Mutations in a minibinder against a bacterial peroxiredoxin

The target is a bacterial thioredoxin-dependent peroxiredoxin: MPIPQTGAPAPDFHLQDQDGHDVSLSRLRGRHVVLYFYPKDNTPGCTQEACDFRDEHSALTAAGAVVLGVSPDGAASHQKFAAKFSLPFPLLVDTGHQVCDAYGVWGEKSLYGRKFQGVTRATFLIDPEGRVARVWPKVKVAGHVQEVLQALRGEPEPEAAPAPARKKAAAKKSPASRR

The starting binder is: MKYKLSKEQKEVAEEFYNFIQKNRKELRKIFKGKGKSSEEVEKEKDRFLYKYFSKDELEDFIERFYDLLEQQLDSDDFGRGEIEQFLEDYYENQ

This is the structural model for those sequences.
């Protein structure tokens, strides 16, 4: 599946968290949702990312967001991961990787000549109407949660790519802003 | 050329480095694949790895090191050369 783009309806899901509680996107209308996909519990990057979201959880909640993590690990793995690092948000169980597929983040990886299937680290900011407000399709963990918080607060993108000039209104006869 | 690794990332790098060094001779034989099809080479890799890991342990080992490399390098595909260069650069510049 292609990665959902800004403005598109976010694919719905119905998953359980680490404690067996049902979580569905359609029941979260009226709130922003920070939906982040990570490859596997207890890897160093996934741990740092989860801890960064934990450390900013109060600020994210105050800004009107629900934080949800998703990986193909099972509920028992999520429970241990959340307990070990005191994670205050749901970790959703996608053992069949169906939600990862729907968000376009399940695919082939390669390490040392060995190919395997896994999750691309990605984050979706979903608005209160259930539409994708912003996509981070390939996340570098350092600084990421601050970018998410800035986006929730309506702050401009810090610089990601220096290509915002594509929307210059002063374009002679090719109005990039219409695109 | 120095990489800044967290304590956890250093542990993963050391674990992977030690596994490669301990098994360098056997890994070289398997990856050469002399007179063997791609399928035969993959079976040999699996037999070798499953001496040391259960399926879940292997997934964990692979994902932890892939994750380390993905955060430190600007690539999505990490072949033997990139990995060996990363480890050499890291340990030479400690």
């Amino acid at each position: 599946m292609p990665i959902p783009q800004t403005g598109a309806p976010a694919p719905d899901f119905h998953l359980q968290d680490q404690d067996g509680h049902d979580v569905s996107l359609s029941r979260l209308r009226g709130r922003h949702v920070v939906l982040y996909f990570y490859p596997k519990d207890n890897t160093p990057g996934c741990t740092q990312e989860a801890c960064d979201f934990r450390d900013e959880h109060s600020a994210l909640t105050a800004a009107g967001a629900v934080v949800l993590g998703v990986s193909p690990d099972g509920a028992a793995s999520h429970q241990k991961f959340a307990a070990k690092f005191s994670l205050p948000f749901p970790l959703l169980v996608d053992t069949g990787h169906q939600v990862c597929d729907a968000y376009g983040v399940w695919g082939e990886k390669s390490l040392y000549g060995r190919k395997f299937q896994g999750v691309t680290r990605a984050t979706f900011l979903i608005d209160p109407e259930g539409r994708v407000a912003r996509v981070w399709p390939k996340v570098k963990v350092a600084g990421h949660v601050q970018e998410v918080l800035q986006a929730l607060r309506g702050e401009p993108e810090p610089e990601a790519a220096p290509a915002p000039a594509r929307k210059k209104a002063a374009a002679k006869k090719s109005p990039a802003s219409r695109r | 050329m120095k990489y800044k690794l967290s304590k956890e990332q250093k542990e993963v790098a050391e674990e992977f480095y030690n596994f490669i060094q301990k098994n360098r001779k056997e890994l070289r034989k398997i990856f050469k694949g002399k007179g063997k099809s791609s399928e035969e080479v993959e079976k040999e890799k699996d037999r070798f790895l499953y001496k040391y890991f259960s399926k879940d342990e292997l997934e964990d080992f692979i994902e932890r090191f892939y994750d380390l490399l993905e955060q430190q390098l600007d690539s999505d595909d990490f072949g033997r050369g990139e990995i060996e260069q990363f480890l050499e650069d890291y340990y030479e510049n400690q």

Every statement about binding here comes from a prediction of the interface, so structures and outcomes alike are computed rather than measured.

The first mutant changes the binder's E to L at position 63 and D to N at position 77, and the predicted outcome is better engagement of the target. In helix 3, L63 gives up a salt bridge to target K109, keeps its contact with target K40 and adds packing on target F116. In the loop after that helix, N77 keeps its hold on target S110 and adds a hydrogen bond to that residue's backbone. Either gain could be responsible. Both mutations carry forward into the parent, the design on which the next mutant is built.

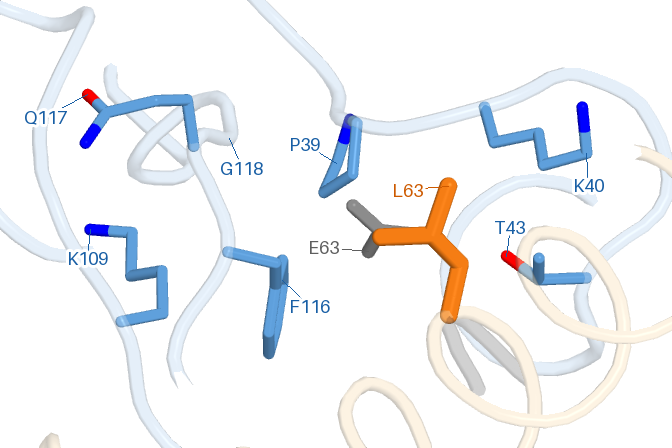
E to L at binder position 63, with the old side chain gray, the new one orange, and target residues including K40, K109 and F116 blue. In every panel, a dashed line is a polar contact in that particular model; a bond that most other predictions lack is treated as absent in the text.

Carrying K to M at position 45, the modelled complex appears more stable than the parent's. K45, in helix 2, hydrogen bonds to the backbone of target G113, whereas M45 lies against target Y112. A flexible nonpolar side chain probably suits that ring, and binder E42 also gains contact with target K115. This mutant becomes the parent.

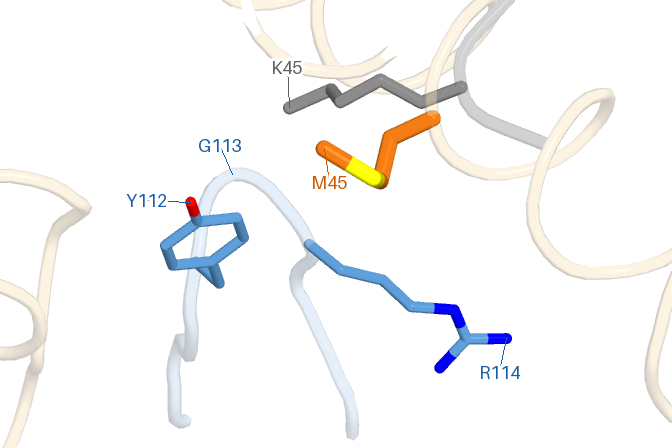
K to M at binder position 45, beside target Y112, G113 and R114.

If you change L to Y at position 27, predicted binding goes down. Both side chains reach target Y112 from helix 1, and the tyrosine adds a hydrogen bond to it. However, binder I20 loses contact with target Y112, and binder F31 with target G113, suggesting that the larger ring crowds its neighbours. L27 stays.

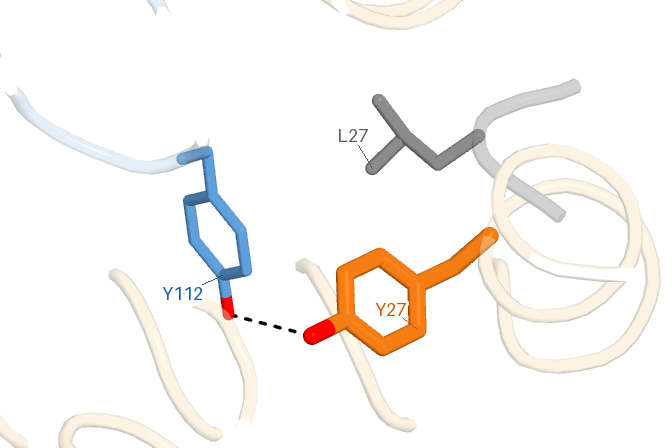
L to Y at binder position 27, beside target Y112.

The predicted outcome of F to W at position 78 is a loss of engagement. In the binder's loop, F78 pairs its backbone with those of target S110 and Y112 and rests its ring on target L111. W78 only grazes these residues, and binder N77 loses its hydrogen bonds to target S110. The indole may be too bulky to let the backbones meet, and the mutation is dropped.

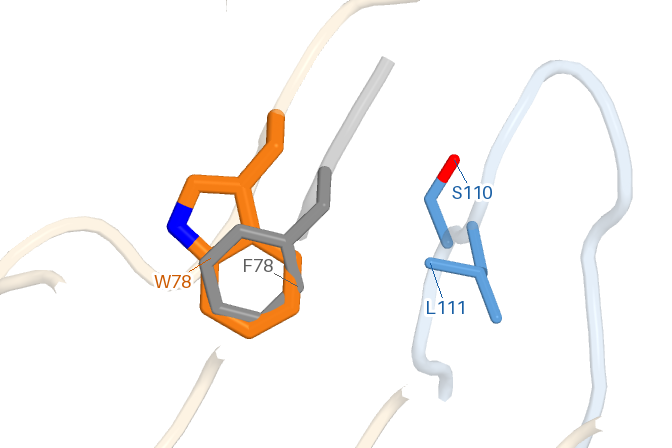
F to W at binder position 78, near target S110 and L111, with the parent overlaid on the mutant's pose.

With E to R at position 42 and F to S at position 65, the computed complex looks less stable than the parent's. Position 42, in helix 2, leaves target K115 for target Y112 and G113. Position 65, in helix 3, trades packing on target L111 for a hydrogen bond to target Y112. The binder shifts, and helix 1 loses contacts with target P44. Neither mutation can be blamed separately, and neither is kept.

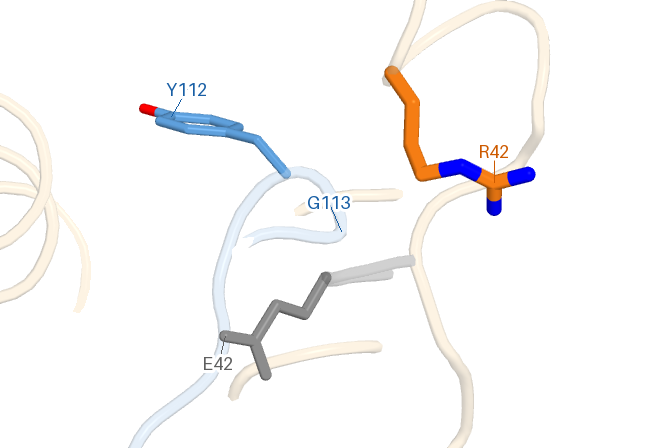
E to R at binder position 42, near target Y112 and G113, with the parent overlaid on the mutant's pose.

Change L to A at position 49, and predicted binding stays about the same. L49, in helix 2, only brushes target R114, and A49 makes no lasting contact, so there seems to be little to lose. The parent keeps L49.

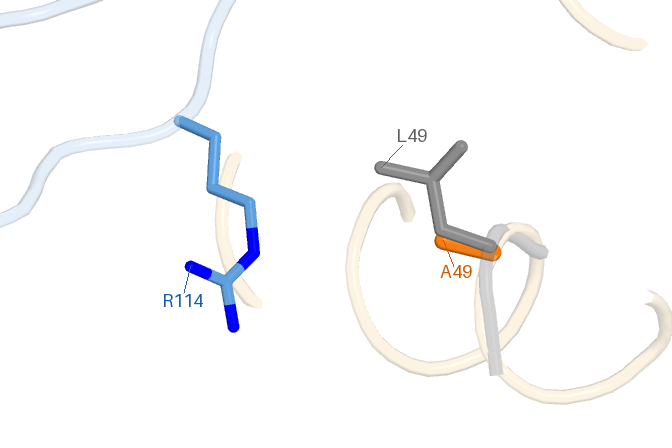
L to A at binder position 49, with target R114.

For E to S at position 42, the predicted outcome is an improvement. Like the glutamate, S42 touches target K115 and hydrogen bonds to its backbone, but it also pairs its own backbone with that of target G113. Binder S38 gains a hydrogen bond to target K115, and binder E39 a salt bridge. The smaller side chain plausibly lets helix 2 settle closer. This mutant becomes the parent.

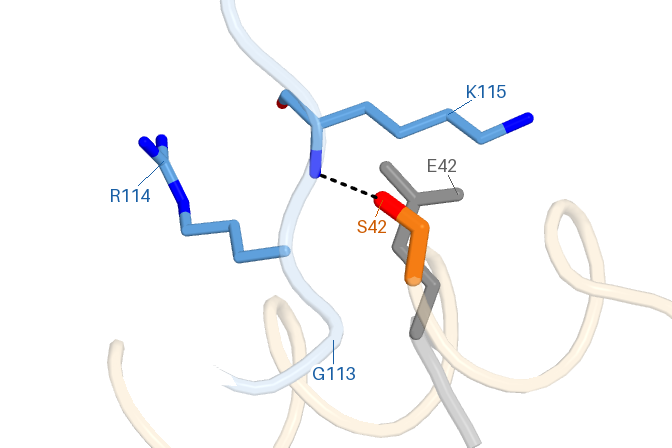
E to S at binder position 42, beside target G113, R114 and K115.

Carrying Y to H at position 66 and F to L at position 78, the modelled complex appears far less stable than the parent's. Y66, in helix 3, lies against target K109 and F116, while H66 meets target L111 instead. L78 holds none of the phenylalanine's contacts with target S110, L111 and Y112, and the binder docks differently. Shrinking both aromatic side chains may remove too much support. Both mutations are dropped.

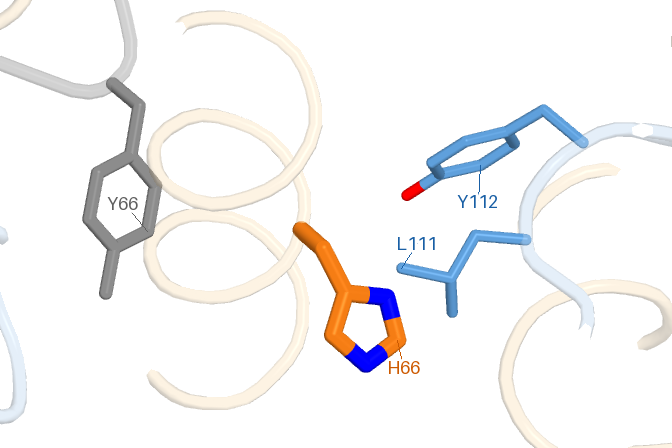
Y to H at binder position 66, near target L111 and Y112, with the parent overlaid on the mutant's pose.

If you change only F to L at position 78, predicted binding goes down. L78 keeps the backbone pairing and still touches target L111, but binder F16 loses that residue, and binder E70 and L73 lose backbone hydrogen bonds to target K140. Since tryptophan also does worse, phenylalanine's particular shape seems to matter, and it stays. The loss is milder than in the previous mutant, implying that H66 adds harm there.

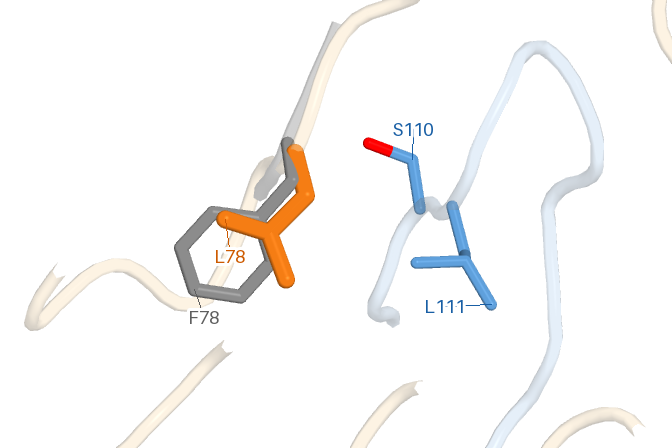
F to L at binder position 78, beside target S110 and L111.

The computed outcome of E to D at position 70 together with F to L at position 78 is a loss. In helix 3, D70 keeps the backbone hydrogen bond to target K140 but moves its salt bridge from target R121 to K138. Binder L78 and N77 both lose hydrogen bonding to target S110. L78 alone is already unfavorable, so this shows only that D70 does not rescue it. The parent is unchanged.

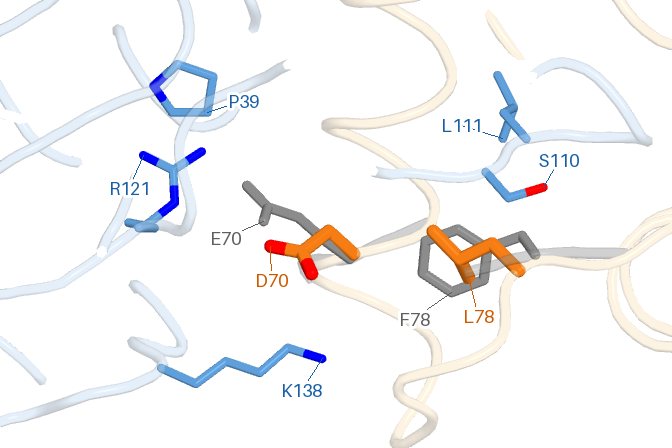
F to L at binder position 78 and E to D at position 70, with target residues including S110, L111, R121 and K138.

With Q to W at position 71 and E to S at position 84, the predicted complex is much less stable than the parent's. Q71, in helix 3, hydrogen bonds to the backbone of target V139 and V141, while W71 lacks the amide and lies on target P44 and G45. In helix 4, S84 loses the glutamate's hydrogen bond and packing with target Y112. Both losses may contribute, and neither mutation is kept.

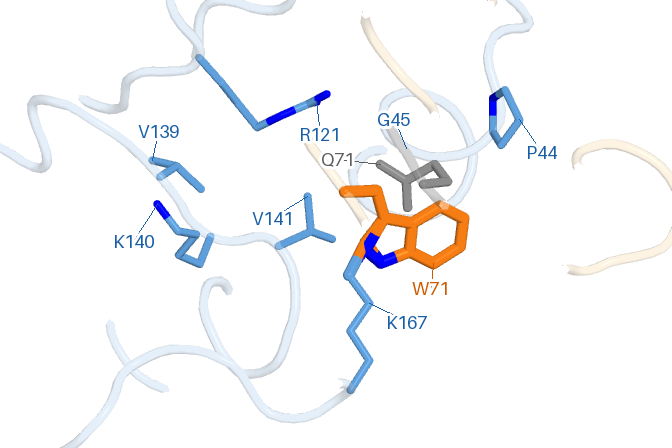
Q to W at binder position 71, with target residues including P44, G45, V139 and V141.

Change D to Y at position 67, and expected binding falls. From helix 3, D67 hydrogen bonds to target T43 and the backbone of target G45, and forms a salt bridge with target R121. Y67 instead contacts target P39, F116 and V119, with the binder in a different orientation. A compact carboxylate probably fits this polar site better than a large neutral ring. D67 stays.

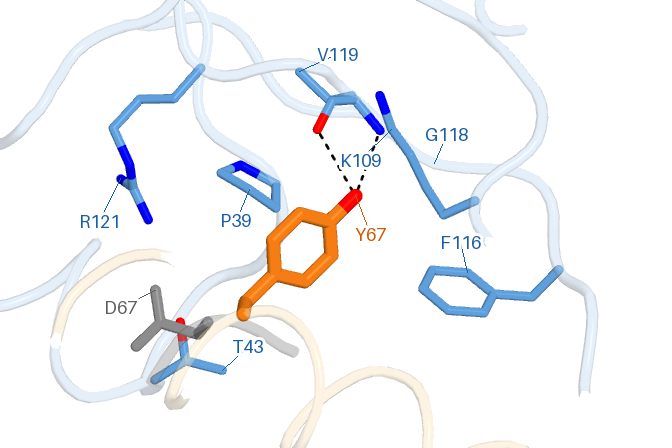
D to Y at binder position 67, with target residues including P39, T43, F116, V119 and R121.

The predicted outcome of F to N at position 31 is a large loss. F31, in helix 1, covers target Y112 and G113, whereas N31 hardly reaches the tyrosine. The binder shifts, its F16 leaves target L111 and Y112, and its R64 comes near the like charge of target K40. The ring likely helps seat helix 1 in a way a small polar group cannot, and the parent retains it.

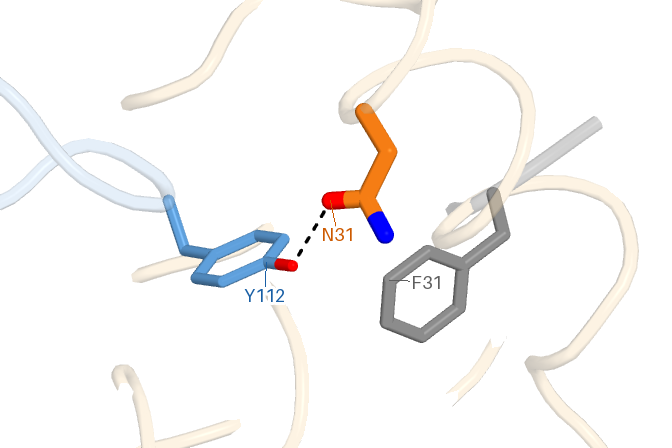
F to N at binder position 31, near target Y112, with the parent overlaid on the mutant's pose.

Carrying E to I at position 84, the modelled complex appears less stable than the parent's. E84 both touches and hydrogen bonds to target Y112, while the nonpolar I84 only skims it. Together with the contact lost by serine earlier, this suggests a need for both reach and a hydrogen bond acceptor. E84 stays.

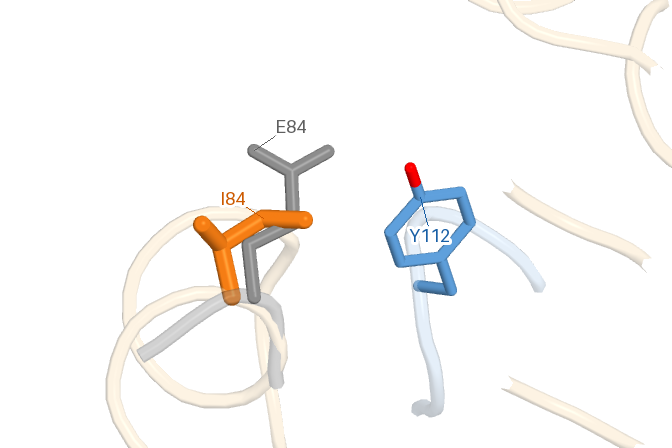
E to I at binder position 84, beside target Y112.

If you change D to P at position 74, predicted binding holds roughly steady. This loop position exchanges a salt bridge with target K140 for a backbone hydrogen bond to target K138. The binder shifts and its D76 gains packing on target K138, so the new contacts may offset the lost one. The parent keeps D74.

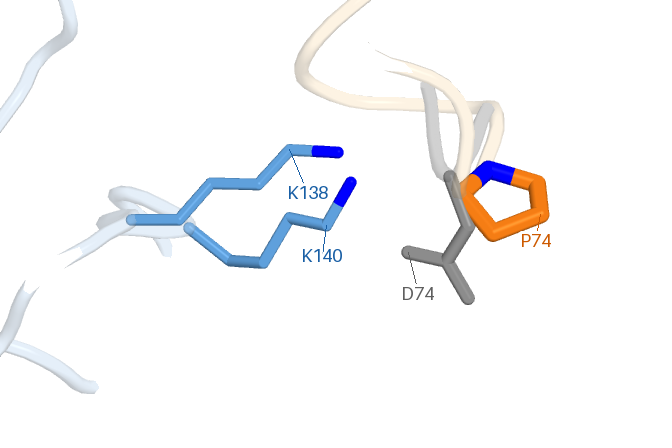
D to P at binder position 74, beside target K138 and K140.

For L to W at position 58, the computed outcome is a large loss of engagement. Both side chains lie against target R114 from helix 3. Binder M45 loses that arginine and binder F16 loses target L111, while binder D46 and Y50 gain contacts with the arginine. Crowding is possible, but the contacts do not explain a loss this large. The mutation is dropped.

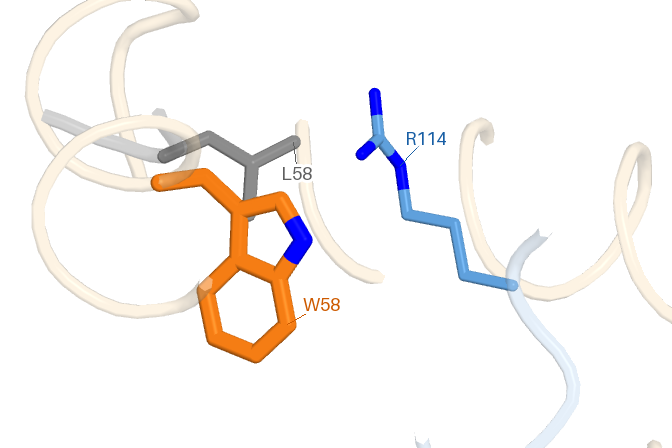
L to W at binder position 58, near target R114, with the parent overlaid on the mutant's pose.

With L to E at position 58 and F to R at position 78, the modelled complex looks far less stable than the parent's. E58 loses the leucine's contact with target R114 despite their opposite charges, and R78 loses the hold on target S110, L111 and Y112. The binder shifts. Charge seems a poor substitute for nonpolar packing, though the two effects cannot be separated. Neither mutation carries forward.

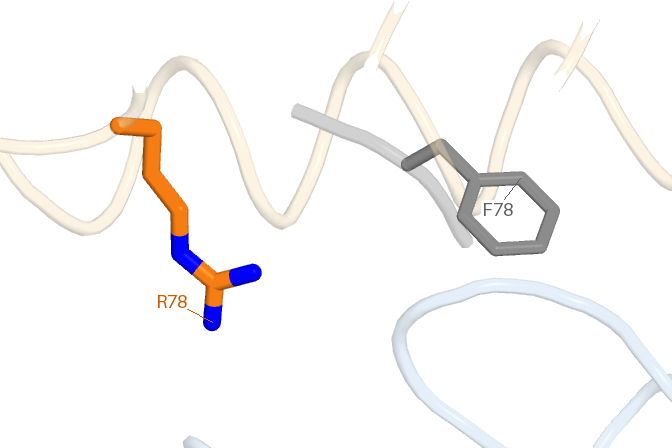
F to R at binder position 78, with the parent overlaid on the mutant's pose and no target residue near enough to draw.

Change L to Q at position 58, and predicted binding drops sharply. Q58 hydrogen bonds to target R114 where leucine packs against it. The binder shifts, taking its E8 off target P44 and its F16 off target L111 and Y112. Taken with the tryptophan and glutamate mutants, this suggests that a medium nonpolar side chain keeps the helices in place. L58 stays.

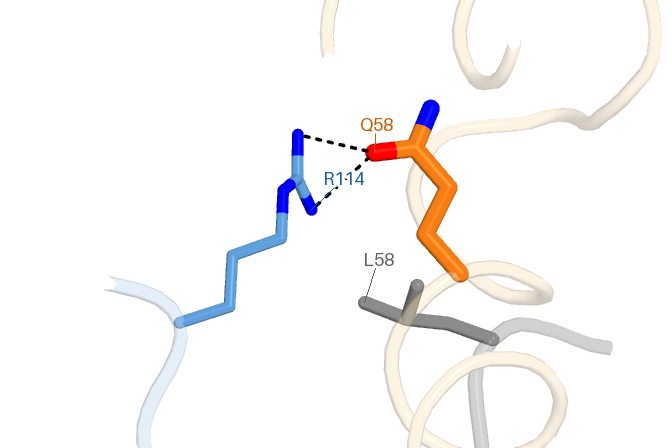
L to Q at binder position 58, beside target R114.

The best design overall carries E to S at position 42, K to M at position 45, E to L at position 63 and D to N at position 77. It is predicted to bind far better than the starting binder, and its interface is modelled with confidence.

Its sequence is: MKYKLSKEQKEVAEEFYNFIQKNRKELRKIFKGKGKSSEEVSKEMDRFLYKYFSKDELEDFILRFYDLLEQQLDSDNFGRGEIEQFLEDYYENQ

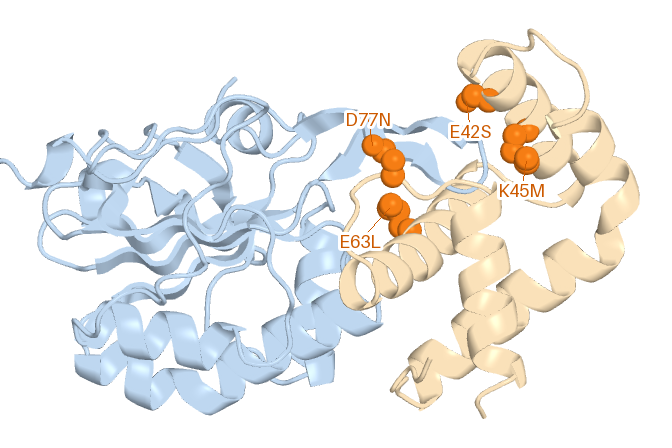
The whole final complex, with the target pale blue, the binder pale orange, and side chains that differ from the start as orange spheres.

The predictions favor a binder that surrounds target L111 and Y112 with well-fitted nonpolar side chains, here F16, I20, L27, F31, M45, I62, F65, F78 and I83, with binder E84 hydrogen bonding to the tyrosine. They also favor backbone pairing along this stretch, from binder F78 to target S110 and Y112, and from a small residue at binder position 42 to target G113. Leucine is preferred at binder position 58, against target R114, while binder L63 and N77 are supported only as a pair.

On the polar side, the models favor an acid at binder position 67 facing target T43, G45 and R121, and probably an amide at position 71 for the backbone of target V139 and V141. Binder positions 49 and 74 tolerate the changes tried. The predictions argue against added bulk at binder positions 27, 58, 67 and 78, polar replacements at 31 and 58, leucine at 78 and isoleucine at 84. A new hydrogen bond is no predicted gain when it costs the packing around target L111 and Y112.